The target is a DUF4440 domain-containing protein from Aurantiacibacter, and the sequence used here may be just one domain of it. The site is a stretch of strands and adjoining loops where charged side chains lie beside hydrophobic ones. The binder is a nanobody, numbered sequentially along its chain. Every structure and binding effect described here is calculated, and none has been measured.

Target sequence: MFWSKKTPKNTVKRFIDALNKRDFARVEELLADDFRLIDNTGRSLQGRDQCLELLVRLAELIPDYELTATSIVQRGEDILISGSSQTTDRLMGSASQWRARASKEKMLEWQSYARGSGASLIAQVAKSLQ

Starting nanobody: EVQLLESGGGLVQPGGSLRLSCAASGRTFSSYDMAWFRQAPGKERELVSEITTGGSTRYADSVKGRFTISRDNSKNTLYLQMNSLKPEDTAVYYCNAVKYPKSGFAEYWGQGTLVTVSS

The predicted pose of the binder on its target:
């Protein structure tokens, strides 16, 4: 049983693990009702159900995506994640940093950073749903 | 980028005091939020204390009232005054610096300094 202690940092670890495993039942349980996603351009989407739909669609578009965290550090209310992402899909690129907010039980906020990207990930995924 | 070098660790008896220093070189020290972390054998690295660019401080509950973080931007140095030391404070202590450019964050670590609290 990984990350059995209930801490905000361990909530983030469980979220990353659930995403990598495509365990969206577990992802849904981890998202706060007012959970917010913030993409590489600063655009945000708020609400558990809307964010879950986007995350499911992202996993469909990039089925080989995996996030490997090499550092997870809490600084104030923010949890800073450094690492790498692996994919053959050009849509995601090689993201190396994320920022989260979490309670002991729930993800509150997840932000992805990408250097040099101009296109909104939220907008691109939302477009693919139409 | 910044390089961080900790000093001041050593062996001390319970109830004693130590002062840790972290010398920063490279880019502007004053732009970094600074922190001390520690890692005891077999445990995860944990936040001990942090001090922002504006001087606001936070402490882990286990060290409140005993440890004081401070910074001297003119000397590019971060400090941790550790009083009333306990055996459970034994760890490698790490200096950490973070700044938040618009497109992410930059984070740097020192190599650590060992503090042993033992009879």
């Amino acid at each position: 049983m990984f990350w059995s202690k209930k801490t905000p940092k361990n909530t983030v670890k469980r979220f990353i693990d659930a995403l990598n495993k495509r365990d969206f039942a577990r992802v849904e349980e981890l998202l706060a009702d007012d959970f917010r996603l913030i993409d590489n351009t600063g655009r945000s989407l708020q609400g558990r159900d809307q964010c879950l739909e986007l995350l499911v669609r992202l996993a469909e578009l990039i089925p080989d995506y995996e996030l490997t965290a090499t550092s997870i550090v809490q600084r104030g209310e923010d949890i800073l994640i450094s690492g790498s992402s692996q994919t053959t899909d050009r849509l995601m690129g090689s993201a190396s940093q994320w920022r989260a907010r979490a309670s002991k039980e729930k993800m509150l906020e997840w932000q992805s950073y990408a250097r040099g990207s101009g296109a909104s990930l939220i907008a691109q995924v939302a477009k693919s749903l139409q | 980028e910044v390089q961080l070098l900790e000093s001041g660790g050593g062996l001390v008896q319970p109830g004693g005091s130590l002062r840790l220093s972290c010398a920063a070189s490279g880019r502007t020290f004053s732009s970094y939020d600074m922190a001390w972390f520690r890692q005891a054998p077999g445990k995860e690295r944990e936040l001990v204390s942090e001090i922002t660019t504006g001087g606001s401080t936070r402490y882990a509950d286990s060290v409140k009232g005993r440890f004081t973080i401070s910074r001297d931007n003119s000397k590019n140095t971060l400090y941790l005054q550790m009083n009333s030391l306990k055996p459970e404070d034994t760890a490698v202590y790490y200096c950490n610096a973070v700044k938040y450019p618009k497109s992410g964050f930059a984070e740097y670590w020192g190599q650590g300094t060992l503090v042993t609290v033992s009879s």

In the starting model, binder D33, E50, N96 and V98 gather around target R75, while Y100 and F105 in CDR3 lie against target L80. Each design is built on and compared with the reference, the best design so far, which begins as this nanobody. Swaps always refer to the binder.

The first design, V98D with G104R, is predicted to bind far more weakly. V98 rests against target R75 and L80, whereas G104 only grazes target Q97 and Y113. The variant has no reliable pose, but a charge in place of a hydrophobic contact, or bulk in place of glycine, could be responsible.

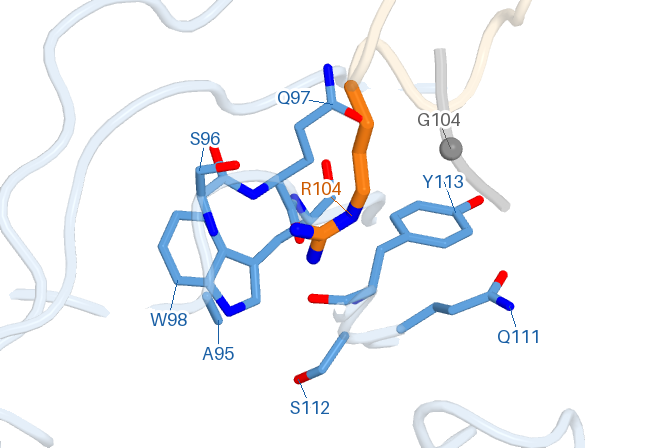
G104R overlaid on the earlier pose near target Q97 and Y113, with the old side chain gray, the new one orange and target residues blue. Each close-up shows one of several predicted models, with close polar atoms joined by dashes; the discussion ignores those that don't recur across predictions.

Swapping M34W and Y100E diminishes predicted binding. In CDR1, W34 makes a backbone hydrogen bond to target R75, which methionine hardly reached. E100 gains a hydrogen bond to target Y113, but gives up the ring's packing on target L80 and brings negative charge close to target D78, probably a poor trade.

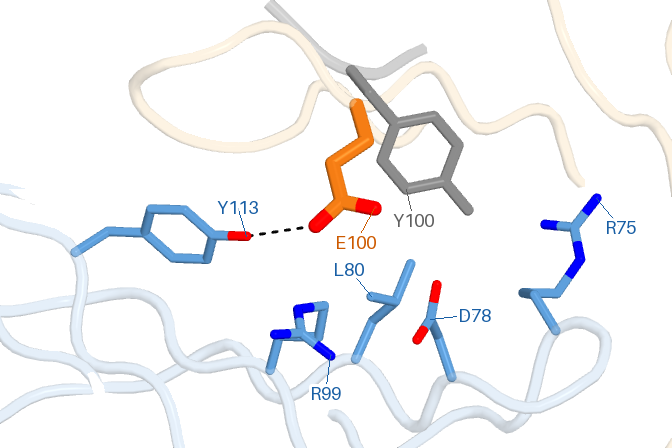
Y100E with target D78, L80 and Y113.

With E50R and Y100L, predicted affinity falls sharply and no dependable pose remains. E50 in CDR2 forms a salt bridge with target R75 and a hydrogen bond to the backbone of target G76. Arginine there would face a like charge, a plausible problem, though the loss of the Y100 ring may also count.

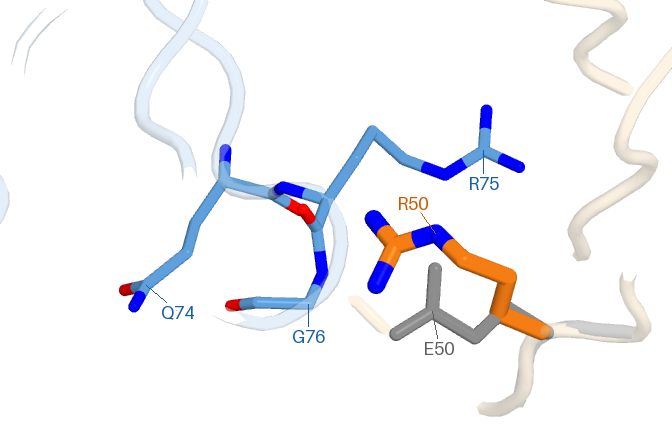
E50R overlaid on the earlier pose beside target R75 and G76.

Y100F plus K102R ranks about the same, so the reference stays. Phenylalanine lies on target L80 as tyrosine does, suggesting that the hydroxyl is dispensable in this pose. Neither lysine nor arginine at binder position 102 keeps a steady hold on the target.

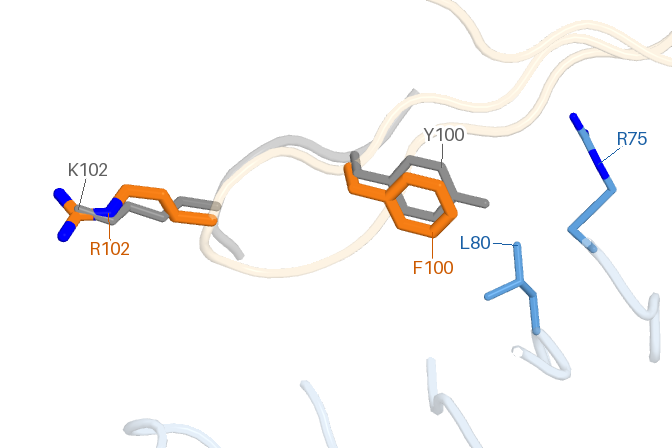
Y100F and K102R, with target R75 and L80.

The pair D33N and V98F is strongly disfavored by the calculation, which cannot settle on a pose. D33 bonds to target R75 through its backbone, something asparagine could in principle preserve. Phenylalanine may be too large for the valine's place against target R75 and L80, but the swaps are not tested apart.

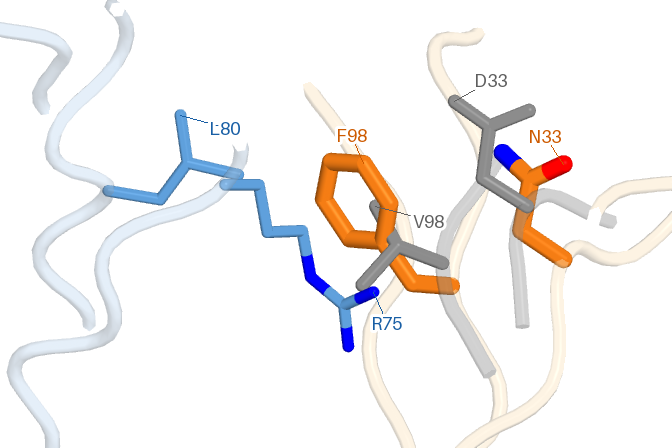
V98F and D33N near target R75 and L80.

D33W with F105H ranks far worse, again without a trustworthy pose. F105 packs against target L80, I81 and Q97, and its backbone hydrogen-bonds to that glutamine. The smaller, more polar histidine may cover this patch poorly, while tryptophan adds considerable bulk beside target R75.

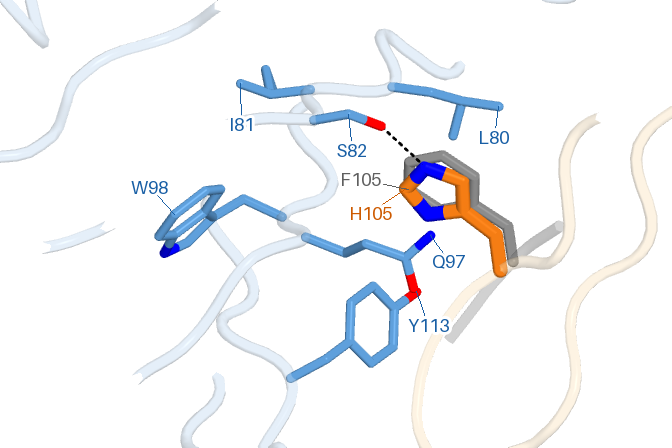
F105H with target L80, I81 and Q97.

Combining D33Y and E50S is predicted to diminish binding greatly. Both acids contact target R75 in the reference, and serine cannot reproduce the E50 salt bridge. That loss may matter, though the model is too uncertain to show what the tyrosine does.

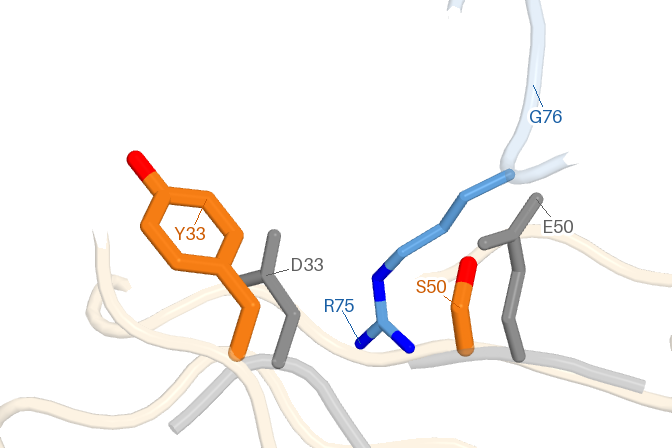
D33Y and E50S beside target R75 and G76.

For D33A and A35F, the prediction is much weaker binding, with no clear placement on the target. A35 in CDR1 only brushes target R75, so a phenyl ring there could crowd the arginine or neighboring binder residues. The effect of shortening D33 cannot be separated from this.

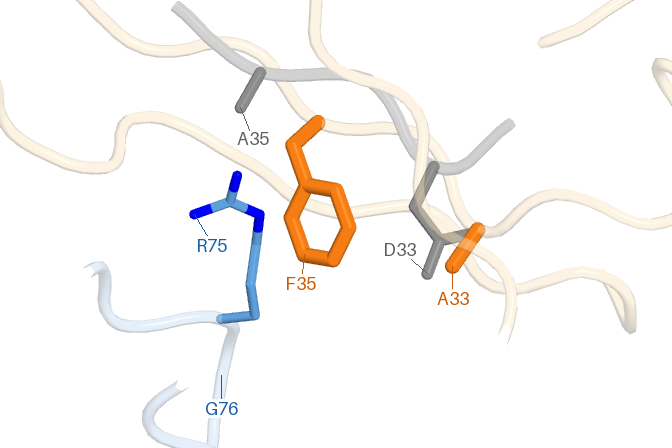
A35F and D33A near target R75 and G76.

D33L together with E50D ranks worse. Aspartate keeps the charge of E50 but is one carbon shorter, perhaps too short to reach target R75 and G76 in the same way. Leucine meanwhile removes the acid at binder position 33, and no convincing pose is available to tell these effects apart.

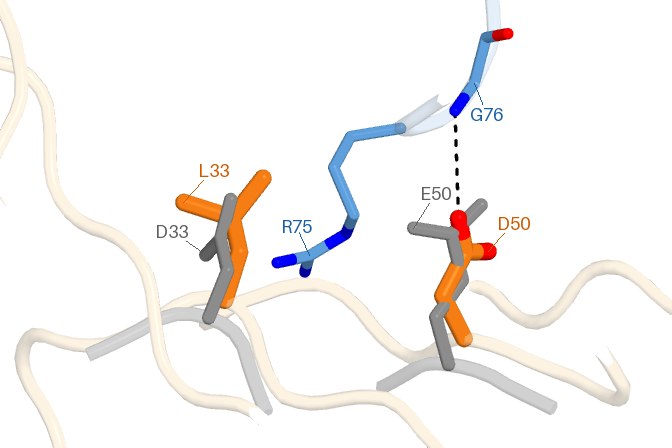
E50D and D33L with target R75 and G76.

R58E and G104P send predicted affinity steeply down and leave the pose unresolved. R58 in CDR2 leans on target G76, and glutamate reverses its charge near the acidic target E77. Proline restricts the backbone where glycine left it free, which could reshape CDR3 next to F105.

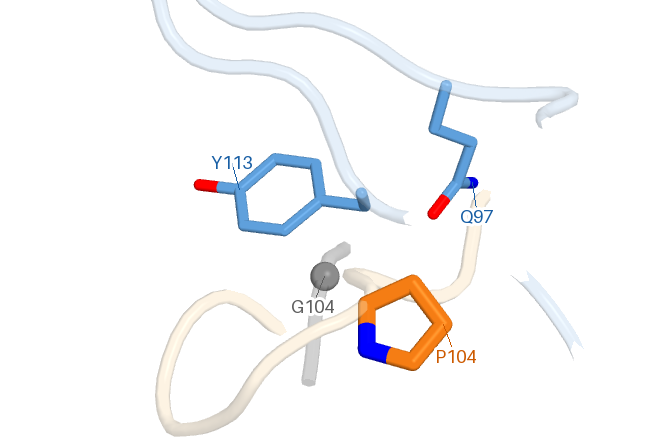
G104P near target Q97 and Y113.

D33Y with N96L is predicted to bind more tightly, and becomes the reference. The old residues hydrogen-bond to target R75, whereas Y33 and L96 both pack against it. This is reasonable chemistry, since arginine offers an aliphatic stem and a flat face as well as a charge. The pose shifts, and binder E107 takes over the salt bridge to target R75 from E50. In the framework, F37 leaves target V73 and E44 loses its salt bridge to target K13. D33Y fared badly alongside E50S, so its value seems to depend on context, and neither swap can take sole credit here.

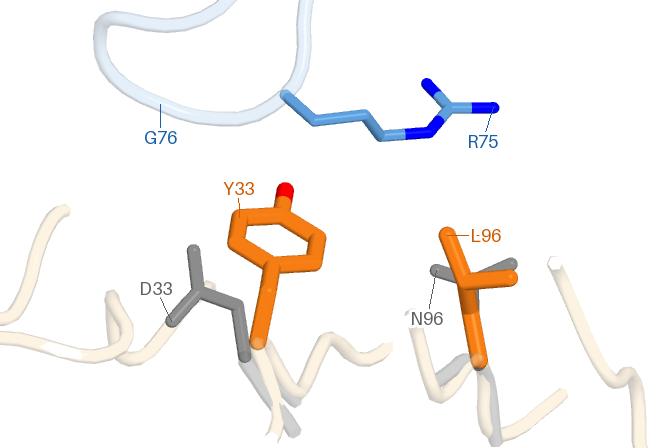
D33Y and N96L around target R75 and G76, with the old binder overlaid on the new pose.

Adding S56R and P101I is predicted to boost binding, and this design takes over as the reference. S56 in CDR2 has no lasting contact, but the long, positive R56 reaches target E77 to form a salt bridge. I101 only skims target Y113, as the proline did, and binder F105 slips off target I81. The new ion pair is the likeliest explanation, although removing proline may also affect the loop.

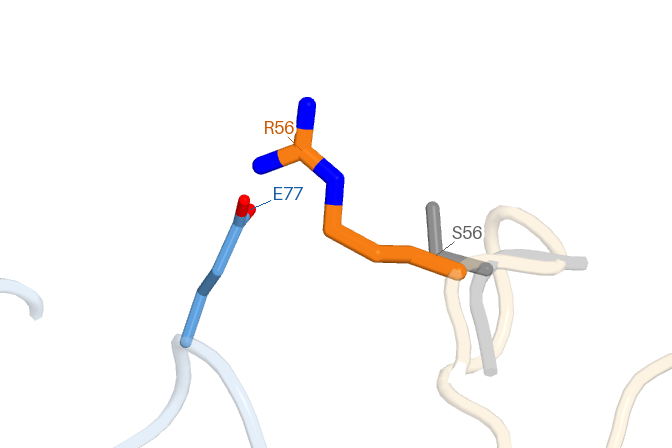
S56R with target E77.

G104Y and F105L rank far worse than this reference, and yield no credible pose. F105 now lies on target L80, Q97 and Y113, keeping its backbone bond to the glutamine. Leucine is hydrophobic but lacks the broad ring, and tyrosine may not fit where glycine sat.

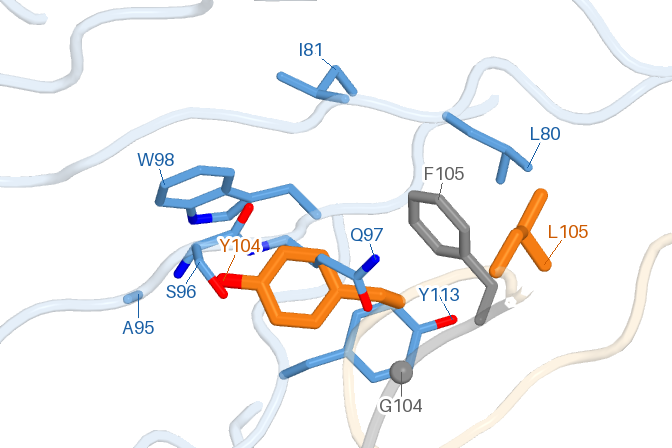
F105L and G104Y overlaid on the earlier pose near target L80, Q97 and Y113.

With S103I and G104M, the binder is predicted to bind much more weakly and cannot be placed reliably. Both original residues lightly touch target Q97 and Y113, with the serine also near target A114. Such slight contacts do not explain the result, but the loop may need small residues to turn here.

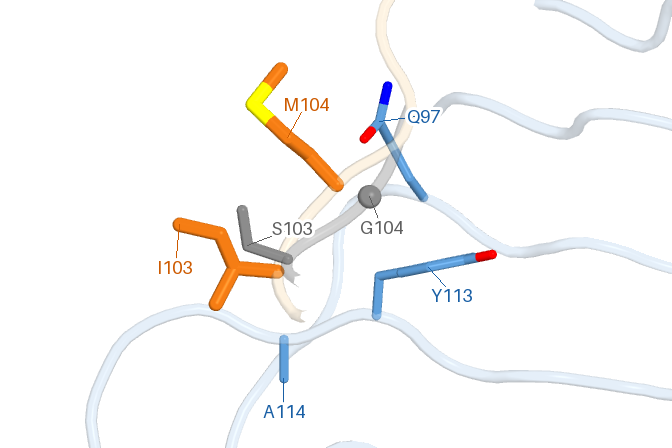
S103I and G104M near target Q97, Y113 and A114.

The calculation heavily disfavors S103Y with E107D, leaving the pose in doubt. E107 supplies the reference's salt bridge to target R75, and the shorter aspartate may fail to span the gap. Tyrosine also puts a large ring where serine sat near target Y113 and A114.

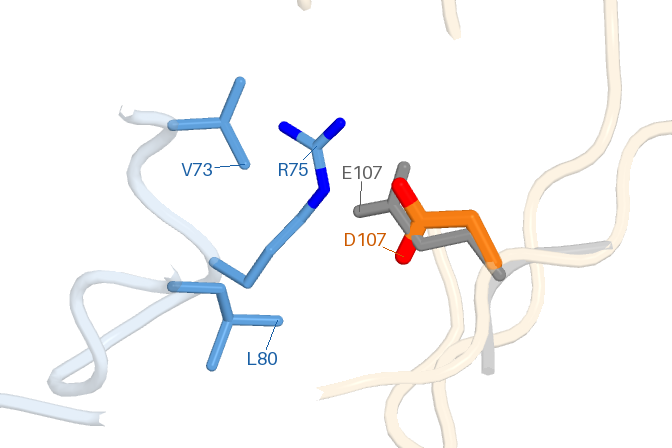
E107D overlaid on the earlier pose with target V73, R75 and L80.

For S103W and F105M, predicted affinity falls a long way, and no well-defined complex emerges. Flexible methionine may be a poor substitute for the flat ring on target L80, Q97 and Y113, while tryptophan again enlarges the small S103.

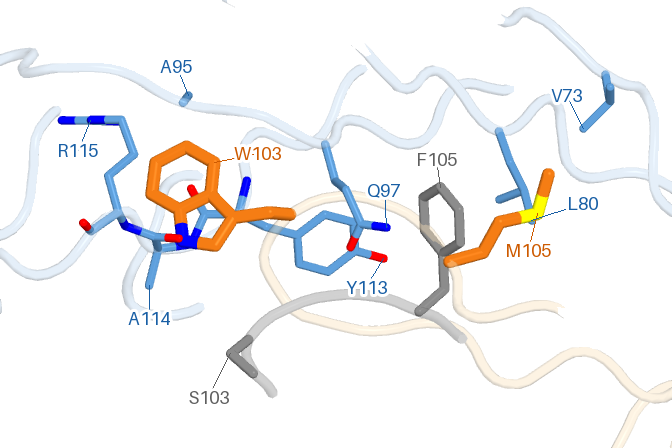
F105M and S103W overlaid on the earlier pose near target L80, Q97, Y113 and A114.

The best design overall carries D33Y, N96L, S56R and P101I. It ranks far better than the start, and its predicted interface is moderately confident.

Final nanobody: EVQLLESGGGLVQPGGSLRLSCAASGRTFSSYYMAWFRQAPGKERELVSEITTGGRTRYADSVKGRFTISRDNSKNTLYLQMNSLKPEDTAVYYCLAVKYIKSGFAEYWGQGTLVTVSS

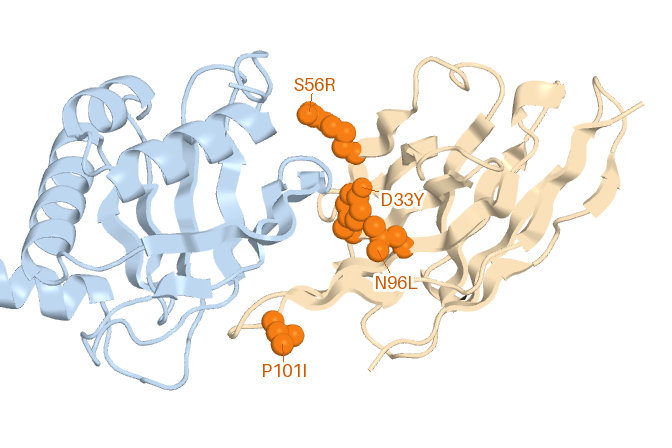
The whole final complex, with the target pale blue, the binder pale orange and side chains that differ from the start as orange spheres.

The predictions favor a binder that surrounds target R75 with aromatic and aliphatic side chains, here Y33, L96 and V98, while meeting its charge with a glutamate, E107. On the neighboring target loop, they favor E50 bonding to the backbone of G76 and a long basic residue, R56, reaching E77. Target L80 appears to want aromatic rings. Binder F105 covers it along with target Q97 and Y113, and binder Y100 packs on it while also touching and hydrogen-bonding to target D78.

The calculations argue against an acid near target D78, replacing F105 or V98, shortening the binder's glutamates or reversing the charge of E50, and enlarging A35, S103 or G104. Because all swaps come in pairs, these cautions apply most firmly to the combinations tried and only tentatively to single positions.